Engineer: The target is an anti-sigma factor antagonist from Paenibacillaceae: MFTYRLELIGQQITVYCEGDIDIDAGDTFEEQLEPELSEASNIILNLGAVQFVDSSGIGLLIKLVQDLQEQERQVWIEQTQPEVMEVFQLLQLDEILGKDTFR

The starting antibody Fv, with its heavy (HC) and light (LC) chains each numbered sequentially, is: VH: EVQLVQSGAEVKKPGSSVKVSCKASGGSFRLSFISWVRQAPGQGLEWMGVILPVTGATNYAQKFQGRVTITADESTSTAYMELSSLRSEDTAVYYCARENLVYPDEHSWGQGTLVTVSS VL: NFMLTQPHSVSESPGKTVTISCTRSSGNIRSYPVQWYQQRPGSAPTTVIYENSKRPSGVPDRFSGSIDSSSNSASLTISGLKTEDEADYYCQSHEDVFLYYVFGGGTKLTVL

Analyst: All structures and effects on binding here are computed, not measured.

Engineer: What does the first trial, LC Ser31Arg + LC Tyr100Asn, do?

Analyst: Predicted affinity increases greatly, and this becomes the parent. LC Ser31 only grazes target Phe52 and Asp54, whereas the longer arginine packs against Phe52. LC position 100 has no stable contact either way. Elsewhere, HC Thr55 gains a hydrogen bond to target Gln92, and LC Val97 meets target Asp54. Neither change can be credited alone.

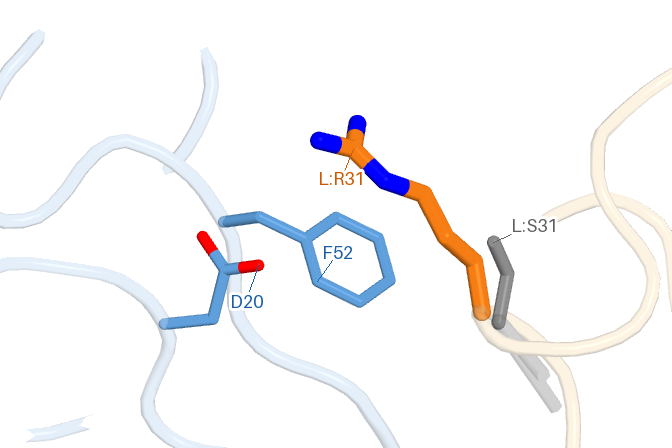
LC Ser31Arg near target Asp20 and Phe52, with the old side chain gray, the new one orange and target residues blue. Only one of the repeated predictions is pictured each time, with dashes for its possible hydrogen bonds; only those that persist from model to model count as bonds in the text.

Engineer: What about HC Leu31Phe + LC Glu95Asp?

Analyst: The pair is expected to hurt, so the parent stays. HC position 31 trades target Ile96 for Ile62, while neither acid at LC 95 engages the target. LC Phe98 picks up target Ser55, but the HC Thr55 bond to target Gln92 goes, and LC Val97 leaves target Asp54 and Ser55.

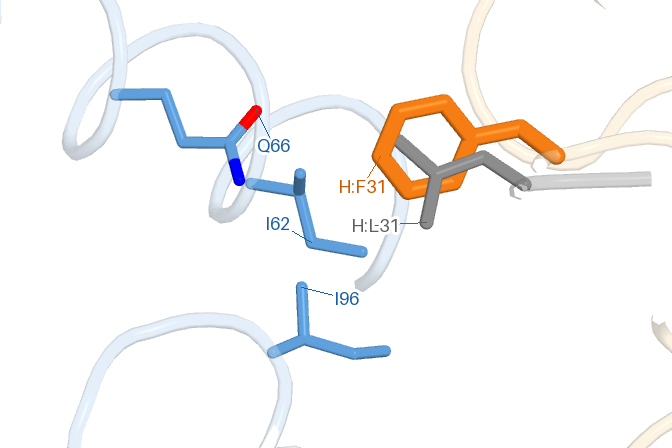
HC Leu31Phe with target Ile62, Gln66 and Ile96.

Engineer: And HC Thr55Tyr + LC Glu51Gln?

Analyst: That is computed to be strongly unfavorable. Tyrosine keeps threonine's packing on target Gln92 and Ile96 and adds Glu95, but hydrogen-bonds to the Glu95 backbone instead of Gln92. The glutamine retains glutamate's contacts with target Ile23 and Ser56, and LC Val97 loses target Asp54. Added bulk or lost charge could be responsible.

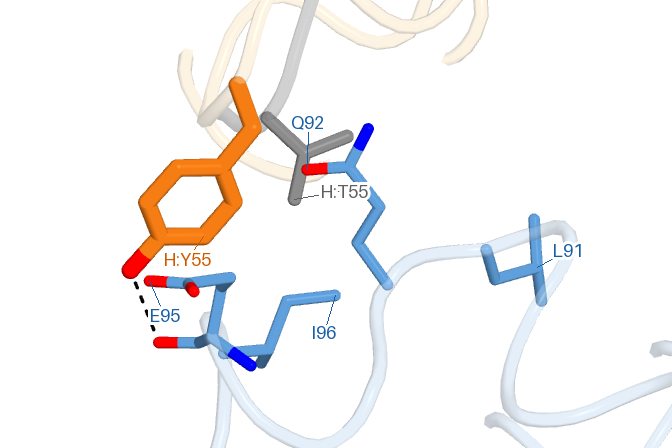
HC Thr55Tyr with target Leu91, Gln92, Glu95 and Ile96.

Engineer: How does HC Leu31Phe + LC Phe98Leu fare?

Analyst: Predicted affinity is about the same, and the parent is kept. HC Phe31 reaches target Ile62 as well as Ile96, and LC Leu98 still covers target Leu91. LC Val97 loses target Asp54 and LC Leu99 loses target Leu90, so gains and losses may cancel.

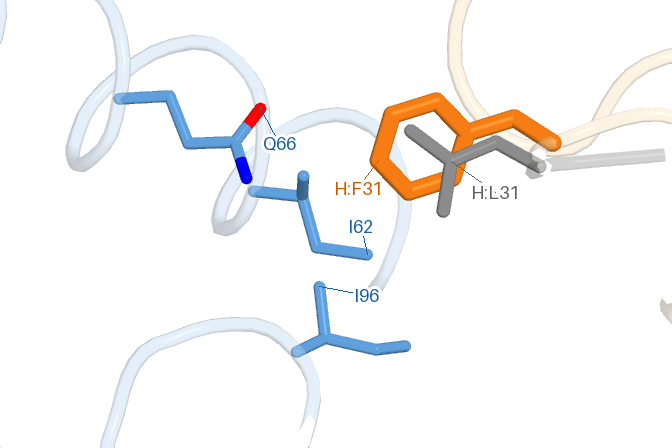
HC Leu31Phe beside target Ile62, Gln66 and Ile96.

Engineer: What does LC Val97Pro do alone?

Analyst: The predicted effect is neutral, so it is not adopted. Proline, similarly small and nonpolar, rests on target Asp54, Ser55 and Val87 as valine does.

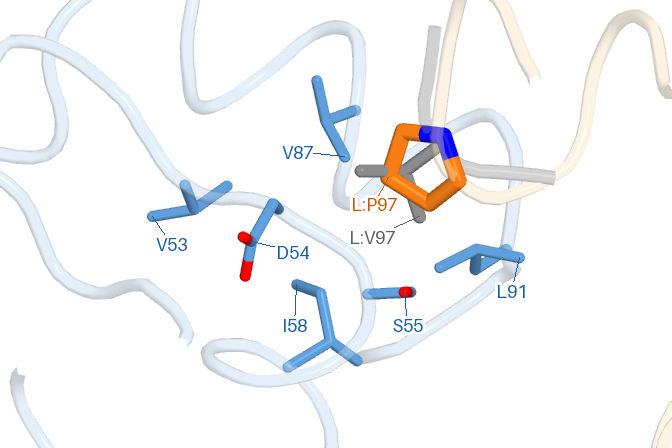
LC Val97Pro with target Asp54, Ser55 and Val87.

Engineer: And LC His94Asn + LC Val97Pro?

Analyst: Again predicted affinity hardly moves, and the parent stands. Asparagine gives up histidine's faint touch on target Ser55, while proline holds target Ser55 and Val87 but not Asp54.

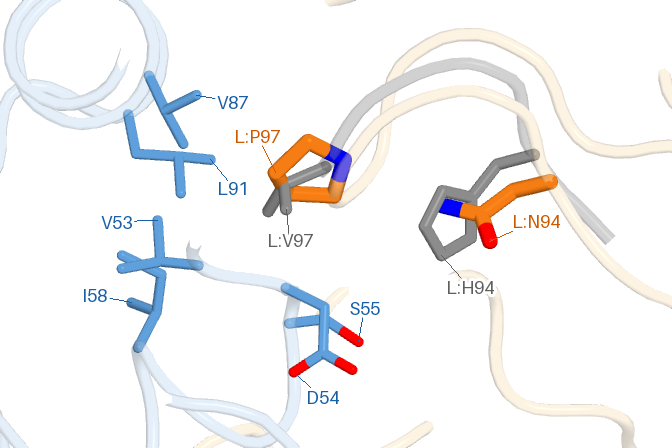
LC His94Asn + LC Val97Pro near target Asp54, Ser55 and Val87.

Engineer: What happens with LC Arg31Ser + LC Val97Phe?

Analyst: Predicted affinity decreases. Going back to serine weakens the contact with target Phe52. LC Phe97 adds target Leu91 to valine's contacts, but LC Phe98 shifts from Leu91 to target Ser55, suggesting that the neighboring rings compete. HC Leu31 also loses target Ile96.

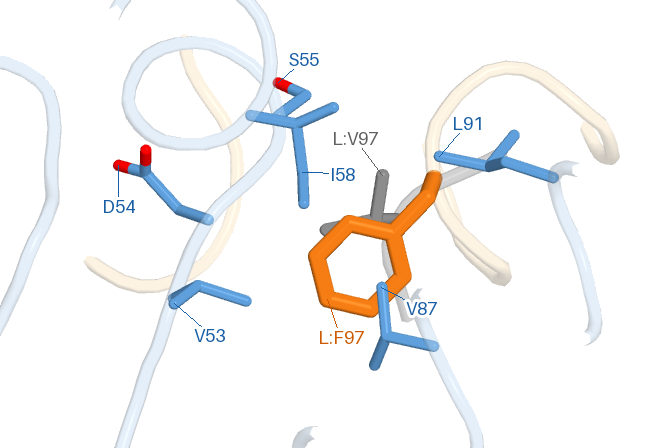
LC Val97Phe with target Asp54, Ser55, Val87 and Leu91.

Engineer: How about LC Asn52Ser?

Analyst: Its predicted effect is negative. Both side chains merely brush target Ile23, so the contacts do not explain it.

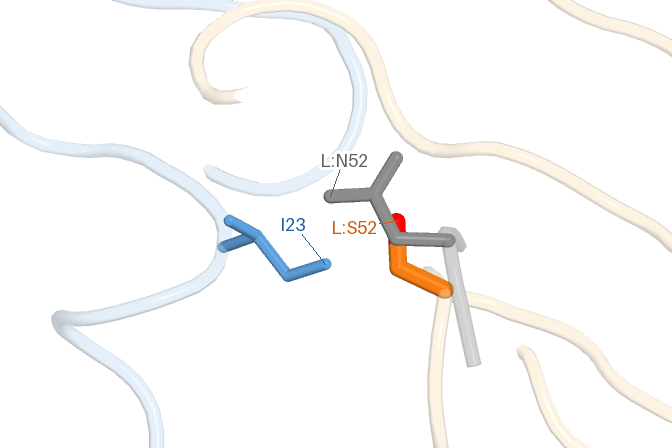
LC Asn52Ser beside target Ile23.

Engineer: What comes of LC Pro33Asp?

Analyst: It is predicted to destabilize the complex. Proline packs against target Asp54, and aspartate puts a second negative charge there. Repulsion probably outweighs its new hydrogen bond to target Ser56.

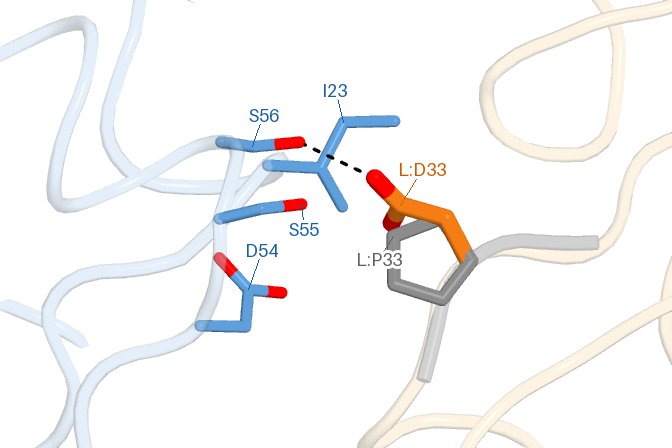
LC Pro33Asp with target Ile23, Asp54, Ser55 and Ser56.

Engineer: And the trial of HC Val102Glu + LC Leu99Thr?

Analyst: This is computed to be favorable, and both changes enter the parent. HC position 102 gives up packing on target Ile62 and Lys63, and LC 99 now only skims target Leu90. The benefit may be indirect: HC Phe33 packs on target Ser55, HC Glu99 hydrogen-bonds to that serine, and HC Thr55 switches its bond from target Gln92 to the Leu91 backbone. Meanwhile HC Leu31 loses target Ile96, and HC Leu101 loses target Ile62.

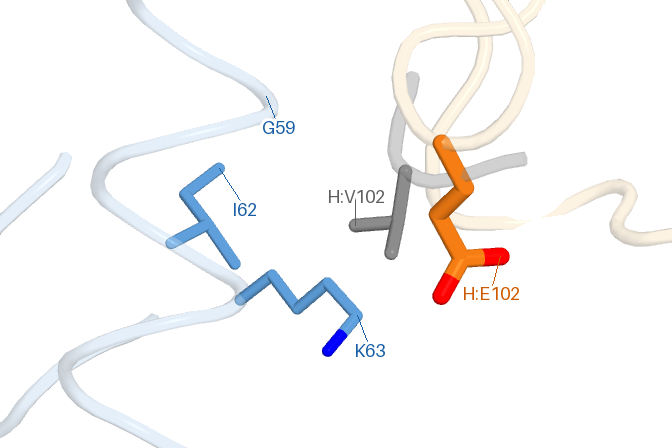
HC Val102Glu with target Gly59, Ile62 and Lys63.

Engineer: What does LC Val97Pro do on this parent?

Analyst: It is expected to make little difference, and valine stays. Proline keeps target Asp54 and Val87 and exchanges Ser55 for Ile58. A salt bridge appears between LC Arg31 and target Asp20, without evident net benefit.

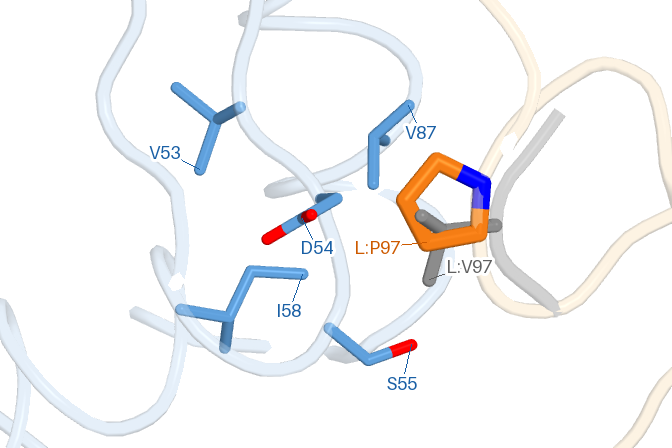
LC Val97Pro with target Asp54, Ser55, Ile58 and Val87.

Engineer: And LC Pro33Trp?

Analyst: Predicted affinity decreases sharply. Proline scarcely reaches target Phe52 in this parent, while tryptophan packs on target Phe52 and Asp54 and hydrogen-bonds to the latter. However, LC Glu51 loses its bond to target Ser56, perhaps because the large ring disturbs the local fit.

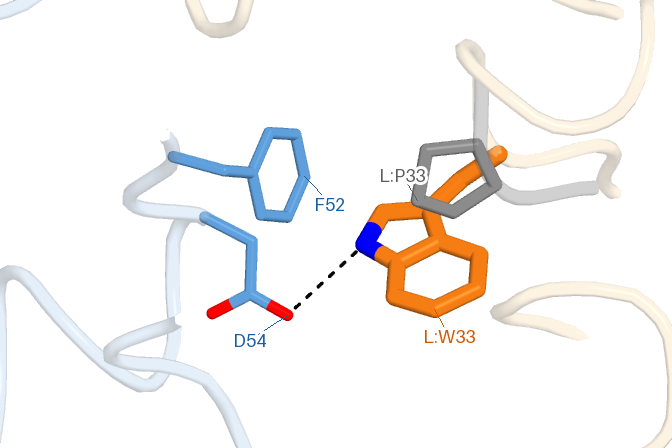
LC Pro33Trp with target Phe52 and Asp54.

Engineer: What about HC Glu99Gln + LC Phe98Gly?

Analyst: The predicted effect is strongly negative. Glutamine drops the hydrogen bond to target Ser55, and glycine has no side chain to cover target Leu90 and Leu91. HC Phe33 and LC Lys54 also lose their packing on target Ser55 and Ile23, respectively, although LC Arg31 gains contacts. Uncovering the leucines is a plausible cost, but the trial does not isolate it.

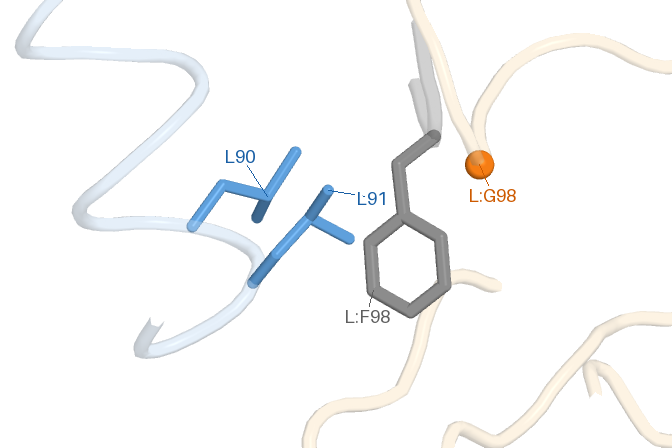
LC Phe98Gly with target Leu90 and Leu91.

Engineer: How does HC Glu99Tyr + LC Glu51Thr turn out?

Analyst: It is expected to hurt. Tyrosine packs against target Ser55 instead of bonding to it, and hydrogen-bonds to target Ser56. The short threonine removes a negative charge near target Asp54, but forfeits glutamate's packing on target Ile23 and bond to Ser56, which may matter more.

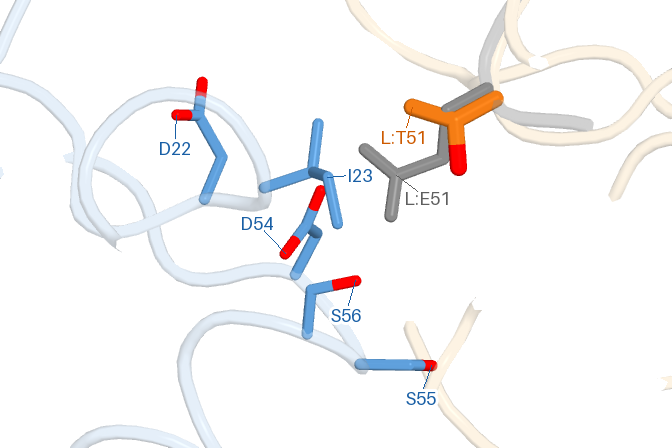
LC Glu51Thr with target Ile23, Asp54 and Ser56.

Engineer: What does LC His94Asn do by itself?

Analyst: It is predicted to stabilize the complex and joins the parent. Neither residue has a lasting target contact, so the effect is presumably indirect. LC Tyr32 gains packing on target Phe52 and Asp54, while HC Glu99 loses its bond to target Ser55. The change was neutral alongside LC Val97Pro on an earlier parent, so context seems to matter.

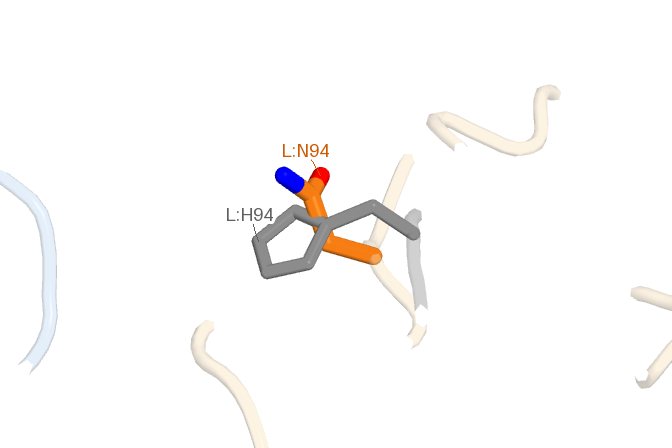
LC His94Asn, with no target residue near enough to draw.

Engineer: And HC Leu52Ile + HC Leu101His?

Analyst: They are computed to be highly unfavorable. The two positions keep their partners, target Leu91 and Ser55 respectively, but their new shapes may unsettle neighbors. HC Phe33 leaves target Ser55, HC Val54 leaves target Ile96, and HC Thr55 loses its backbone bond to target Leu91. New contacts, including a salt bridge from LC Arg30 to target Asp24, do not compensate.

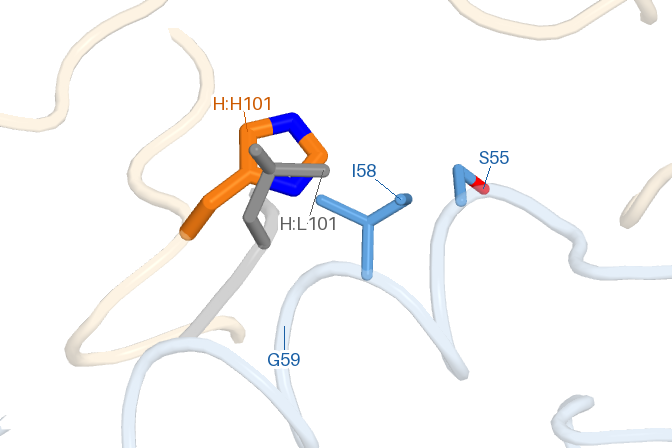
HC Leu101His with target Ser55, Ile58 and Gly59.

Engineer: What about HC Leu101Ser + LC Phe98Ile?

Analyst: Predicted affinity decreases by a large margin. Serine makes only glancing contact where leucine packs on target Ser55, and isoleucine sits on target Asp54 instead of Leu90 and Leu91. Despite heavy-chain gains elsewhere, LC Glu51 loses its bond to target Ser56, and LC Tyr32 and LC Val97 lose some packing. Either change could be responsible.

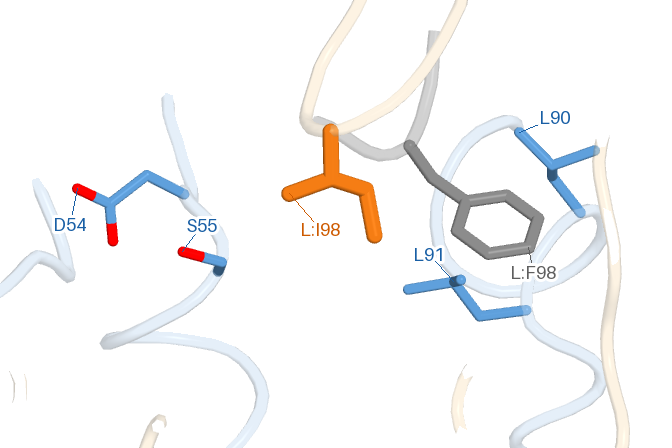
LC Phe98Ile with target Asp54, Ser55, Leu90 and Leu91.

Engineer: Which design is best overall?

Analyst: The one carrying HC Val102Glu + LC Ser31Arg + LC His94Asn + LC Leu99Thr + LC Tyr100Asn. Its predicted affinity is far above the starting design's, and its interface is modelled with confidence. Its sequence is: VH: EVQLVQSGAEVKKPGSSVKVSCKASGGSFRLSFISWVRQAPGQGLEWMGVILPVTGATNYAQKFQGRVTITADESTSTAYMELSSLRSEDTAVYYCARENLEYPDEHSWGQGTLVTVSS VL: NFMLTQPHSVSESPGKTVTISCTRSSGNIRRYPVQWYQQRPGSAPTTVIYENSKRPSGVPDRFSGSIDSSSNSASLTISGLKTEDEADYYCQSNEDVFTNYVFGGGTKLTVL

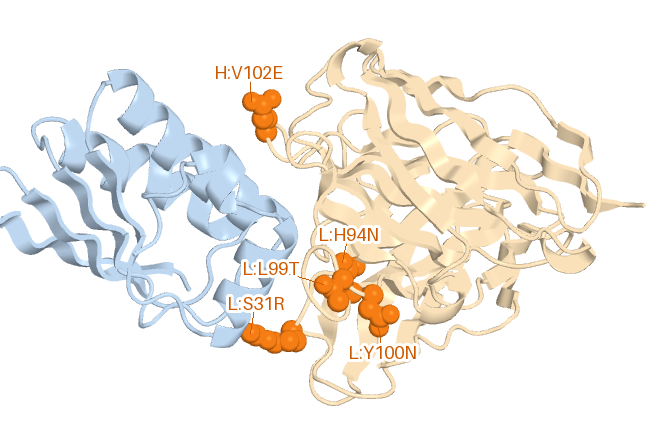
The whole final complex, with the target pale blue, the binder pale orange and side chains that differ from the start as orange spheres.

Engineer: So what does this target want from a binder?

Analyst: The predictions favor nonpolar cover for its hydrophobic helical residues. LC Phe98 lies on target Leu90 and Leu91, with HC Phe33, HC Leu52 and HC Ala57 also around Leu91. HC Val54 covers target Ile96, and HC Leu31 covers target Ile62. The compact HC Thr55 adds a hydrogen bond to the target Leu91 backbone.

Around target Phe52 to Ser56, they favor the aromatic LC Tyr32, a small valine or proline at LC 97, and the nonpolar HC Leu101 and HC Pro104. LC Glu51 hydrogen-bonds to target Ser56, LC Lys54 forms a salt bridge with target Asp24, and both rest on target Ile23.

They disfavor aspartate or tryptophan at LC 33, serine at LC 52, and every variant that loses the bond from LC 51 to target Ser56. Paired changes also caution against tyrosine at HC 55, replacing HC Leu101, and glycine or isoleucine at LC 98, where leucine seems tolerated. A new contact often fails to improve predicted affinity when established ones are lost, while changes with little direct contact can help.